# Swapping side chains in an antibody against a DUF1153 protein

Our target was a bacterial DUF1153 domain-containing protein: METKEFQRWTARRKVELLLQLIRGERKLVDVCREHDLKQSEVEGWMDTFVKGGERSLKARAEDEQAAHEAEVRELRAKIGELVLELDARKKLAALSGKPETAF

Our starting binder was an antibody Fv: VH: QVQLVQSGAEVKKPGASVKVSCKASGYFFTYDNIHWVRQAPGQGLEWMGRIFFDSGTTKYAPRLQDRVTMTRDTSTSTVYMELSSLRSEDTAVYYCARLPVDLLDLFDDSAYWGQGTTVTVSS VL: DVVMTQSPLSLPVTLGQPASISCKSSQSLVDSWGNNYFNWFQQRPGQSPRRLIYKISNRDSGVPDRFSGSGSGTDFTLKISRVEAEDVGVYYCMQDLYDLHTFGQGTRLEIK

Computed backbone of the complex, before any changes:
């Protein structure tokens, strides 16, 4: 009889699972079966984790602060772009008189 | 140089238990699975199970899970395999092995085997 | 359980000649990442096993380049380009796709 997993997959829980795989403690197929996960989902988590970790580790200690400040500026610029895009979509919806949810 | 050094040969009667030790000489055992593999005379290799040294979590072959127990002592870099309710078909050489999986090329990939421990079960 | 089937079970070879050992798995040993969970081990007479090949084709430390592995999916091959006297022993394939590892039954390589 199969028992469905009810726990949420928090970032902390995902990292714990990924570390078991990286350390070789558990195998991907068994973990996915036990937790009713698709292998592609866990592989996506691993890819995100490894790429994020590599990005964070590229800078030296002194360059790490500069990289942080550059990243913050880049994120703020991206947020600004998204805000402008949303504002443009709201203006277009207002001009057309149609609901924003139209396809 | 990493070596796995096992305890000496054992002679047991049917129904008894045996506990074999496996000690690392060379210092990196923390993030390793240590596997136990046995080989009956003239036969092939049979995987018995493994223990992850850091967490102490275990996985056992289904045929043996009711009789095998694996433990570790972090202070001595030693793992133990205990097999209970011994039968004559348990006569074998018992190996411990470090069989690393390098999923991300982050770890030492070298595999190491203990020298083997002969367990003889006879009446 | 994943069944690993080796052939031949006995392989007499003349010194200096090539040797080839086959192993077939009952399931694909590749994950969605493309990792291959297939290994070759050698056991010389009176010795502990030694890993030769991991991830189908990667030689372990200290393994001579006359040993090579190939294959994909469910069919795998170990080749020895020129057999030497020290190559006598039993060769095992193994899968580690699952927590539950399984070995092939072994191939005994002997010098004629």
């Amino acid at each position: 009889m199969e028992t469905k997993e009810f726990q949420r997959w928090t970032a902390r829980r995902k990292v714990e699972l990924l570390l078991q795989l990286i350390r070789g403690e558990r195998k991907l197929v068994d973990v996915c079966r036990e937790h009713d996960l698709k292998q592609s989902e866990v592989e996506g988590w691993m890819d995100t984790f490894v790429k994020g970790g590599e990005r964070s580790l590229k800078a030296r200690a002194e360059d790490e602060q500069a990289a942080h400040e550059a990243e913050v500026r880049e994120l703020r610029a991206k947020i600004g772009e998204l805000v402008l895009e949303l504002d443009a979509r709201k203006k277009l919806a207002a001009l057309s008189g149609k609901p924003e949810t139209a396809f | 140089q990493v070596q796995l050094v096992q305890s000496g040969a054992e002679v047991k009667k049917p129904g008894a238990s045996v506990k074999v030790s496996c000690k690392a000489s060379g210092y990196f055992f923390t993030y390793d699975n240590i596997h136990w593999v046995r080989q009956a005379p003239g036969q092939g290799l049979e995987w018995m199970g493994r223990i992850f040294f850091d967490s102490g979590t275990t996985k056992y072959a289904p045929r043996l899970q009711d009789r095998v127990t694996m433990t570790r002592d972090t202070s001595t870099s030693t793992v133990y395999m205990e097999l209970s309710s011994l039968r004559s078909e348990d006569t074998a050489v018992y190996y411990c092995a470090r069989l690393p999986v390098d999923l991300l090329d982050l770890f030492d990939d070298s595999a190491y085997w203990g020298q083997g421990t002969t367990v003889t079960v006879s009446s | 359980d994943v069944v690993m089937t080796q052939s031949p079970l006995s392989l007499p070879v003349t010194l200096g000649q090539p040797a080839s050992i086959s192993c077939k798995s009952s399931q694909s040993l590749v994950d969605s990442w493309g990792n291959n969970y297939f290994n070759w081990f050698q056991q010389r007479p009176g010795q502990s096993p030694r890993r030769l090949i991991y991830k189908i084709s990667n030689r372990d430390s200290g393994v001579p380049d006359r040993f090579s592995g190939s294959g994909s999916g469910t069919d795998f091959t170990l080749k020895i380009s020129r057999v030497e006297a020290e190559d006598v022993g039993v060769y095992y394939c193994m899968q580690d796709l699952y927590d539950l590892h399984t070995f092939g039954q072994g191939t005994r390589l002997e010098i004629k």

The site centred on the target's L21 to D30, two helical segments joined by a loop, along with E43, M46 and V50. Binder residues carry the label VH or VL, numbered sequentially along each chain, and unlabelled residues are the target's. Nothing here was measured: every structure and every effect on binding was computed.

## Trial 1: VH V101R

We began in CDR-H3, where VH V101 only grazed I22 and K27. Predicted affinity following the swap turned out essentially unchanged. The arginine hydrogen-bonded to the backbone of R23 and rested against G24 in a shifted pose, but the new contacts brought no clear gain. The start remained our working design.

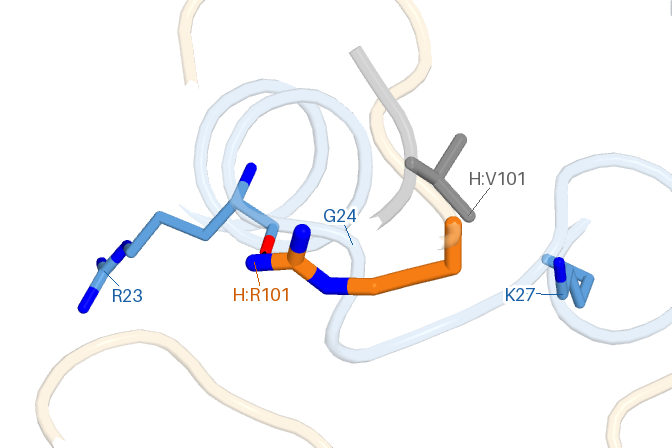
VH V101R near R23, G24 and K27, with the old side chain gray, the new one orange and target residues blue. Each close-up shows one of several predicted models, with close polar atoms joined by dashes; only those that persist from model to model count as bonds in the text.

## Trial 2: VL H101Q

VL H101, in CDR-L3, just brushed K27. Against the working design, the glutamine version was predicted to be stronger, and it was kept. Glutamine also scarcely reached K27, but elsewhere VH F52 and VH V101 settled against G24, and VH T57 against E25. The benefit may therefore have been indirect.

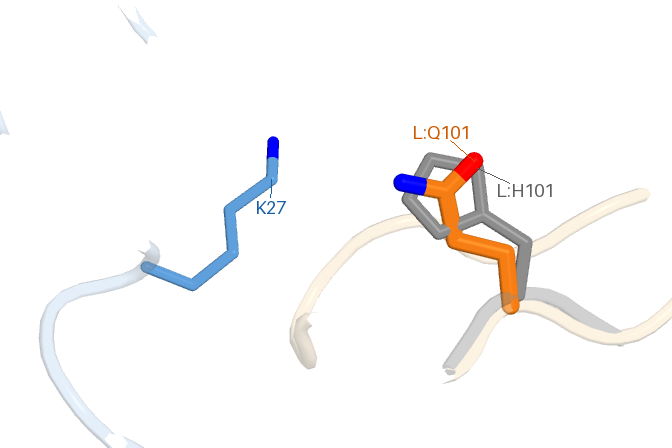
VL H101Q beside K27, with the old binder laid onto the new pose.

## Trial 3: VH L103Y

Back in CDR-H3, VH L103 lay against L21, leucine on leucine. With tyrosine swapped in, the antibody ended up a weaker predicted binder, so leucine stayed. No reliable pose emerged; perhaps the larger, hydroxyl-bearing ring fitted this hydrophobic contact poorly.

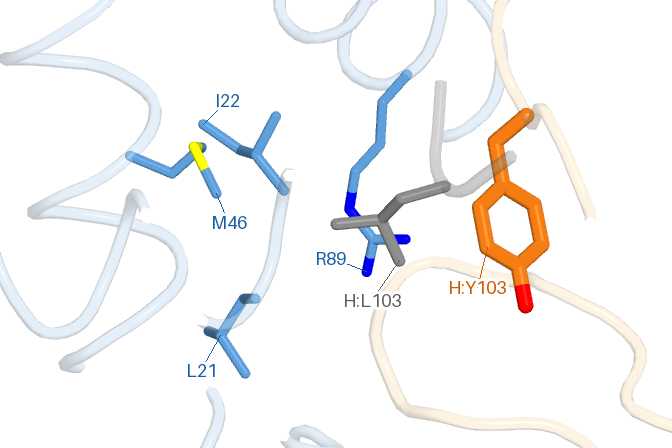
VH L103Y laid onto the earlier pose, with L21, I22, M46 and R89.

## Trial 4: VL Y37D

VL Y37, in CDR-L1, had no consistent contact with the target. Aspartate here disfavored binding in the model and was dropped. The variant could not be placed with confidence, and no lost contact explained the result. The ring may have supported neighbouring binder loops.

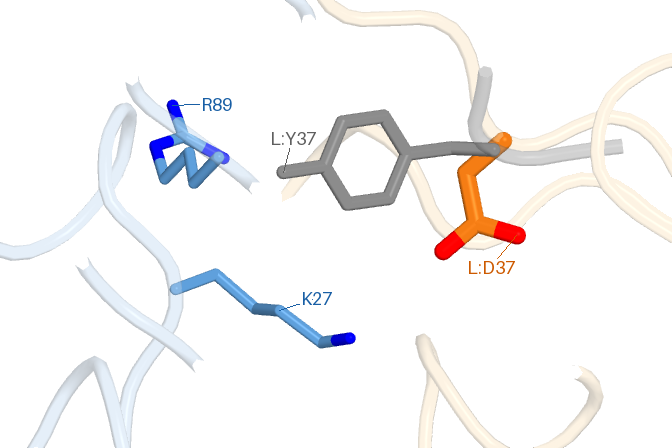
VL Y37D laid onto the earlier pose, with K27 and R89.

## Trial 5: VL Y98E

In CDR-L3, VL Y98 leaned on V29 and D30. With this swap applied, predicted binding was sharply reduced, and the working design stood. The pose was uncertain, but consider the chemistry: glutamate would bring a negative charge beside D30, plausibly repelling it.

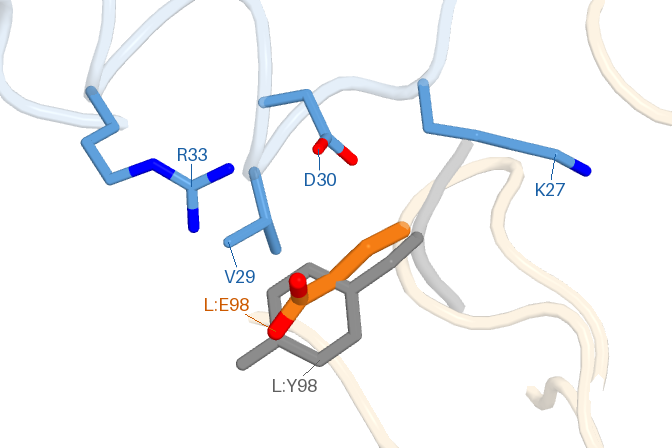
VL Y98E laid onto the earlier pose, with K27, V29, D30 and R33.

## Trial 6: VH N33H

VH N33, in CDR-H1, hydrogen-bonded to the backbone of G24. Computed affinity following the swap turned out far lower, so asparagine remained. The model gave no dependable arrangement. A backbone hydrogen bond demands close geometry, which the bulkier histidine probably could not reproduce.

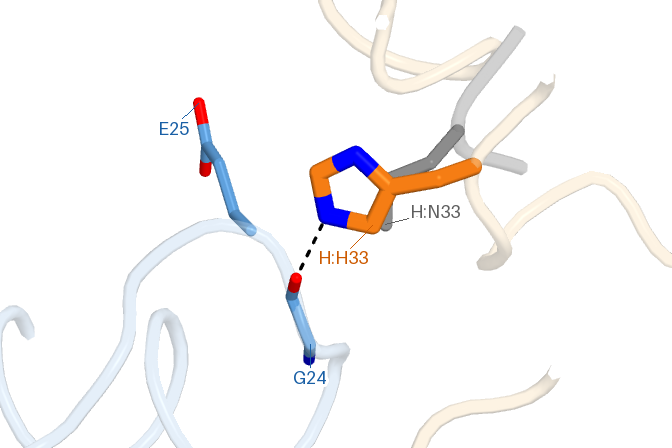
VH N33H with G24 and E25.

## Trial 7: VL Y98T

That brought us back to VL Y98, still against V29 and D30. Compared with the working design, the threonine version came out stronger in the prediction and was carried forward. It held V29 but let go of D30, while the pose shifted and VH K59 met R26. So the ring was dispensable, and glutamate's trouble more likely lay in its charge or length.

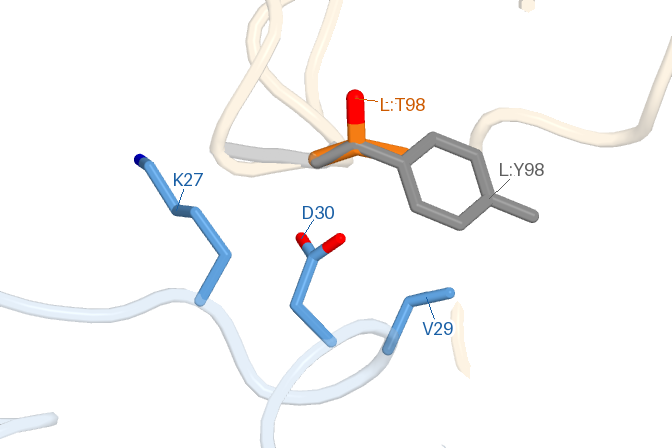
VL Y98T with K27, V29 and D30, the old binder laid onto the new pose.

## Trial 8: VL S32T

VL S32, in CDR-L1, made a hydrogen bond to E43. With threonine swapped in, the antibody was predicted to bind much like the working design. The bond survived, presumably because threonine also carries a hydroxyl, though VH F52 lost touch with G24. Serine stayed.

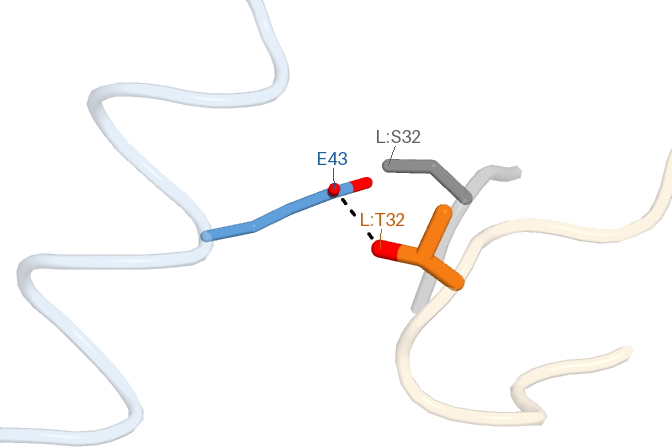
VL S32T beside E43.

## Trial 9: VH L104I

VH L104, in CDR-H3, nestled against I22 and V50. Isoleucine at this spot disfavored modelled binding and was set aside. It reached I22 but not V50, the pose moved, and VH F52 came away from G24. Branching closer to the backbone apparently mattered, even with size unchanged.

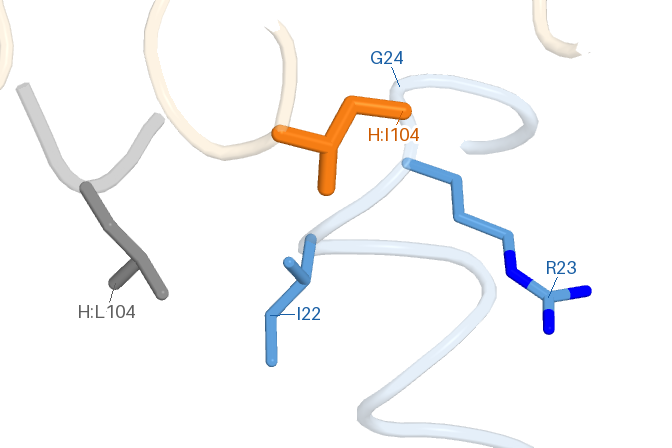
VH L104I with I22, R23 and G24, the old binder laid onto the new pose.

## Trial 10: VL S32N

Next came another swap at VL S32, the hydrogen-bond partner of E43. With asparagine in place, binding was expected to be maintained. The amide preserved the bond and added packing against E43 in an altered pose, suggesting that various small polar side chains could do this job. Serine again stayed.

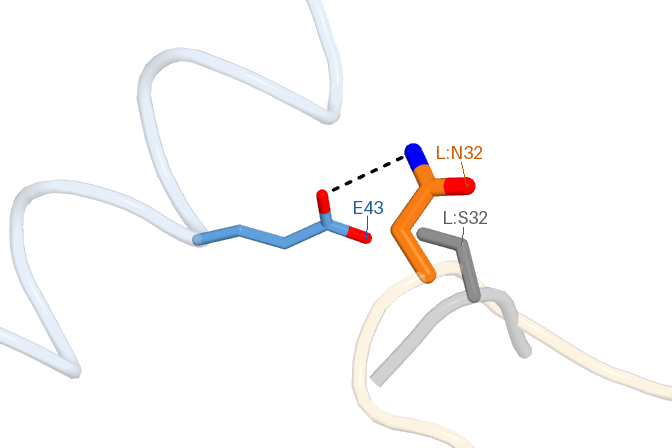
VL S32N beside E43.

## Trial 11: VH F107S

VH F107, in CDR-H3, touched L86, toward the target's C-terminus. Predicted affinity following the swap turned out about the same. Serine found no steady partner, the pose shifted, and VH F52 slipped off G24. The contact with L86 seemed to contribute little, though the working design retained its phenylalanine.

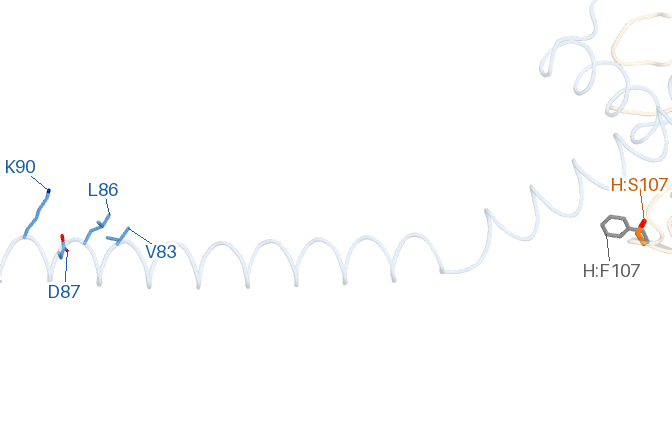
VH F107S with V83, L86, D87 and K90.

## Trial 12: VL D99H

VL D99, in CDR-L3, formed a salt bridge with R26 and hydrogen bonds to the K27 backbone and, through its own backbone, to D30. It also sat near the like charges of D30 and E34. Against the working design, the histidine version was predicted to be far weaker and was discarded. No trustworthy pose resulted, but losing aspartate's polar contacts probably outweighed any relief from repulsion.

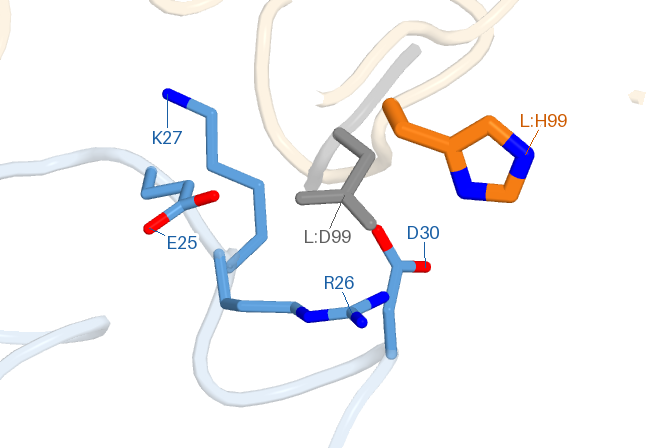
VL D99H with E25, R26, K27 and D30.

## Trial 13: VH K59W

In CDR-H2, VH K59 rested against R26, which shared its positive charge. With tryptophan swapped in, the antibody ended up a stronger predicted binder and became the working design. The ring covered E25 and R26, likely trading repulsion for a broad surface suited to arginine. The shifted pose also separated VH R50 from R26, although VH F52 lost its packing with G24, and VH T57 with E25.

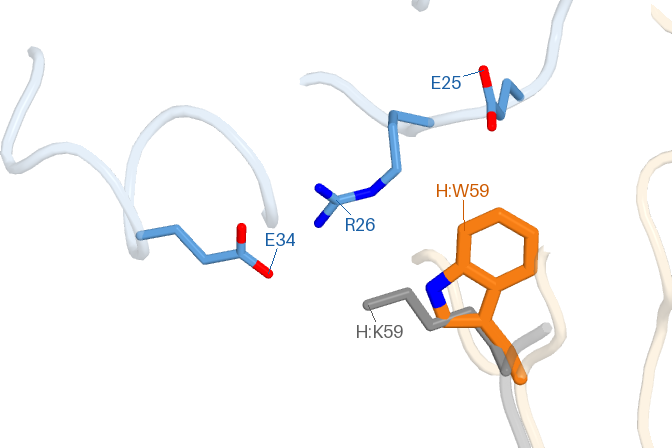
VH K59W with E25, R26 and E34.

## Trial 14: VH F28T

VH F28, in CDR-H1, had no lasting contact with the target. Threonine here favored binding in the model and was kept. It made no steady contact either; the pose shifted, and VL W33 lost a contact with L28. The contacts did not explain this gain.

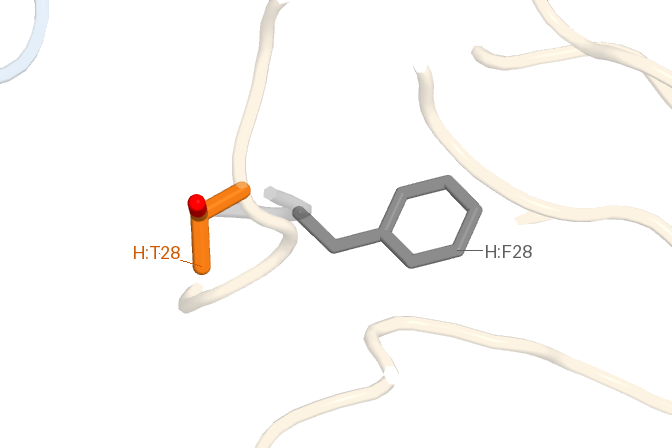
VH F28T, the old binder laid onto the new pose, with no target residue near enough to draw.

## Trial 15: VH L106M

VH L106, in CDR-H3, only skimmed the target's F103. With this swap applied, computed binding was roughly maintained, and leucine stayed. The pose moved and methionine found no regular partner, so this position probably contributed little directly.

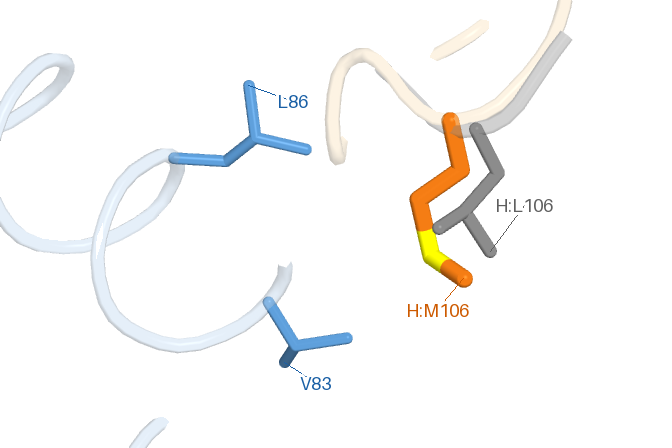
VH L106M with V83 and L86, the old binder laid onto the new pose.

## Trial 16: VH Y31H

VH Y31, in CDR-H1, lay against R23 and E85, its backbone hydrogen-bonded to R89. Modelled affinity following the swap turned out much the same, so tyrosine remained. Histidine held only R23. In the shifted pose, VH N33 and VH V101 gained hydrogen bonds to R23, while VH R98 brought a like charge near it. Gains and losses may have cancelled.

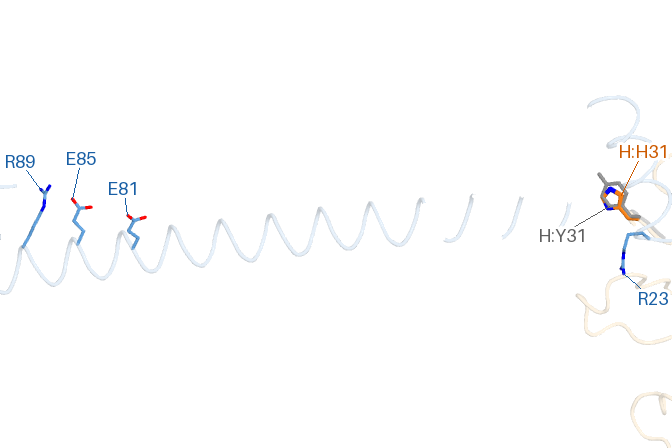
VH Y31H with R23, E81, E85 and R89.

## The final design: VH F28T/K59W and VL Y98T/H101Q

The best design overall carried these four swaps: VH: QVQLVQSGAEVKKPGASVKVSCKASGYTFTYDNIHWVRQAPGQGLEWMGRIFFDSGTTWYAPRLQDRVTMTRDTSTSTVYMELSSLRSEDTAVYYCARLPVDLLDLFDDSAYWGQGTTVTVSS VL: DVVMTQSPLSLPVTLGQPASISCKSSQSLVDSWGNNYFNWFQQRPGQSPRRLIYKISNRDSGVPDRFSGSGSGTDFTLKISRVEAEDVGVYYCMQDLTDLQTFGQGTRLEIK

It was predicted to bind far better than the start, with moderate confidence in the modelled interface.

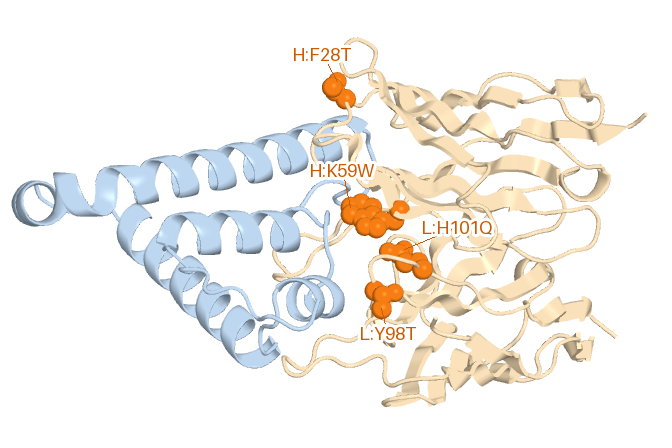
The final complex, target pale blue and binder pale orange, with side chains that differ from the start as orange spheres.

## What this target wanted

So what should you take away? The predictions favored a precise polar grip on the loop from G24 to K27: asparagine at VH 33 for the G24 backbone, and aspartate at VL 99 for R26 and the K27 backbone. VH S55 and VH T57 bonded to E25, and VL D96 paired with K27, though none of those three was varied.

Around that grip, they favored leucines at VH 103 and VH 104 against L21 and I22, tryptophan at VH 59 over R26, and small, neutral threonine at VL 98. Serine, threonine or asparagine at VL 32 all served E43. VL Q101 and VH T28 helped with little or no direct contact.

The predictions argued against histidine at VH 33 or VL 99, glutamate at VL 98, reshaping either leucine, and aspartate at VL 37, even though the tyrosine there had no steady hold on the target.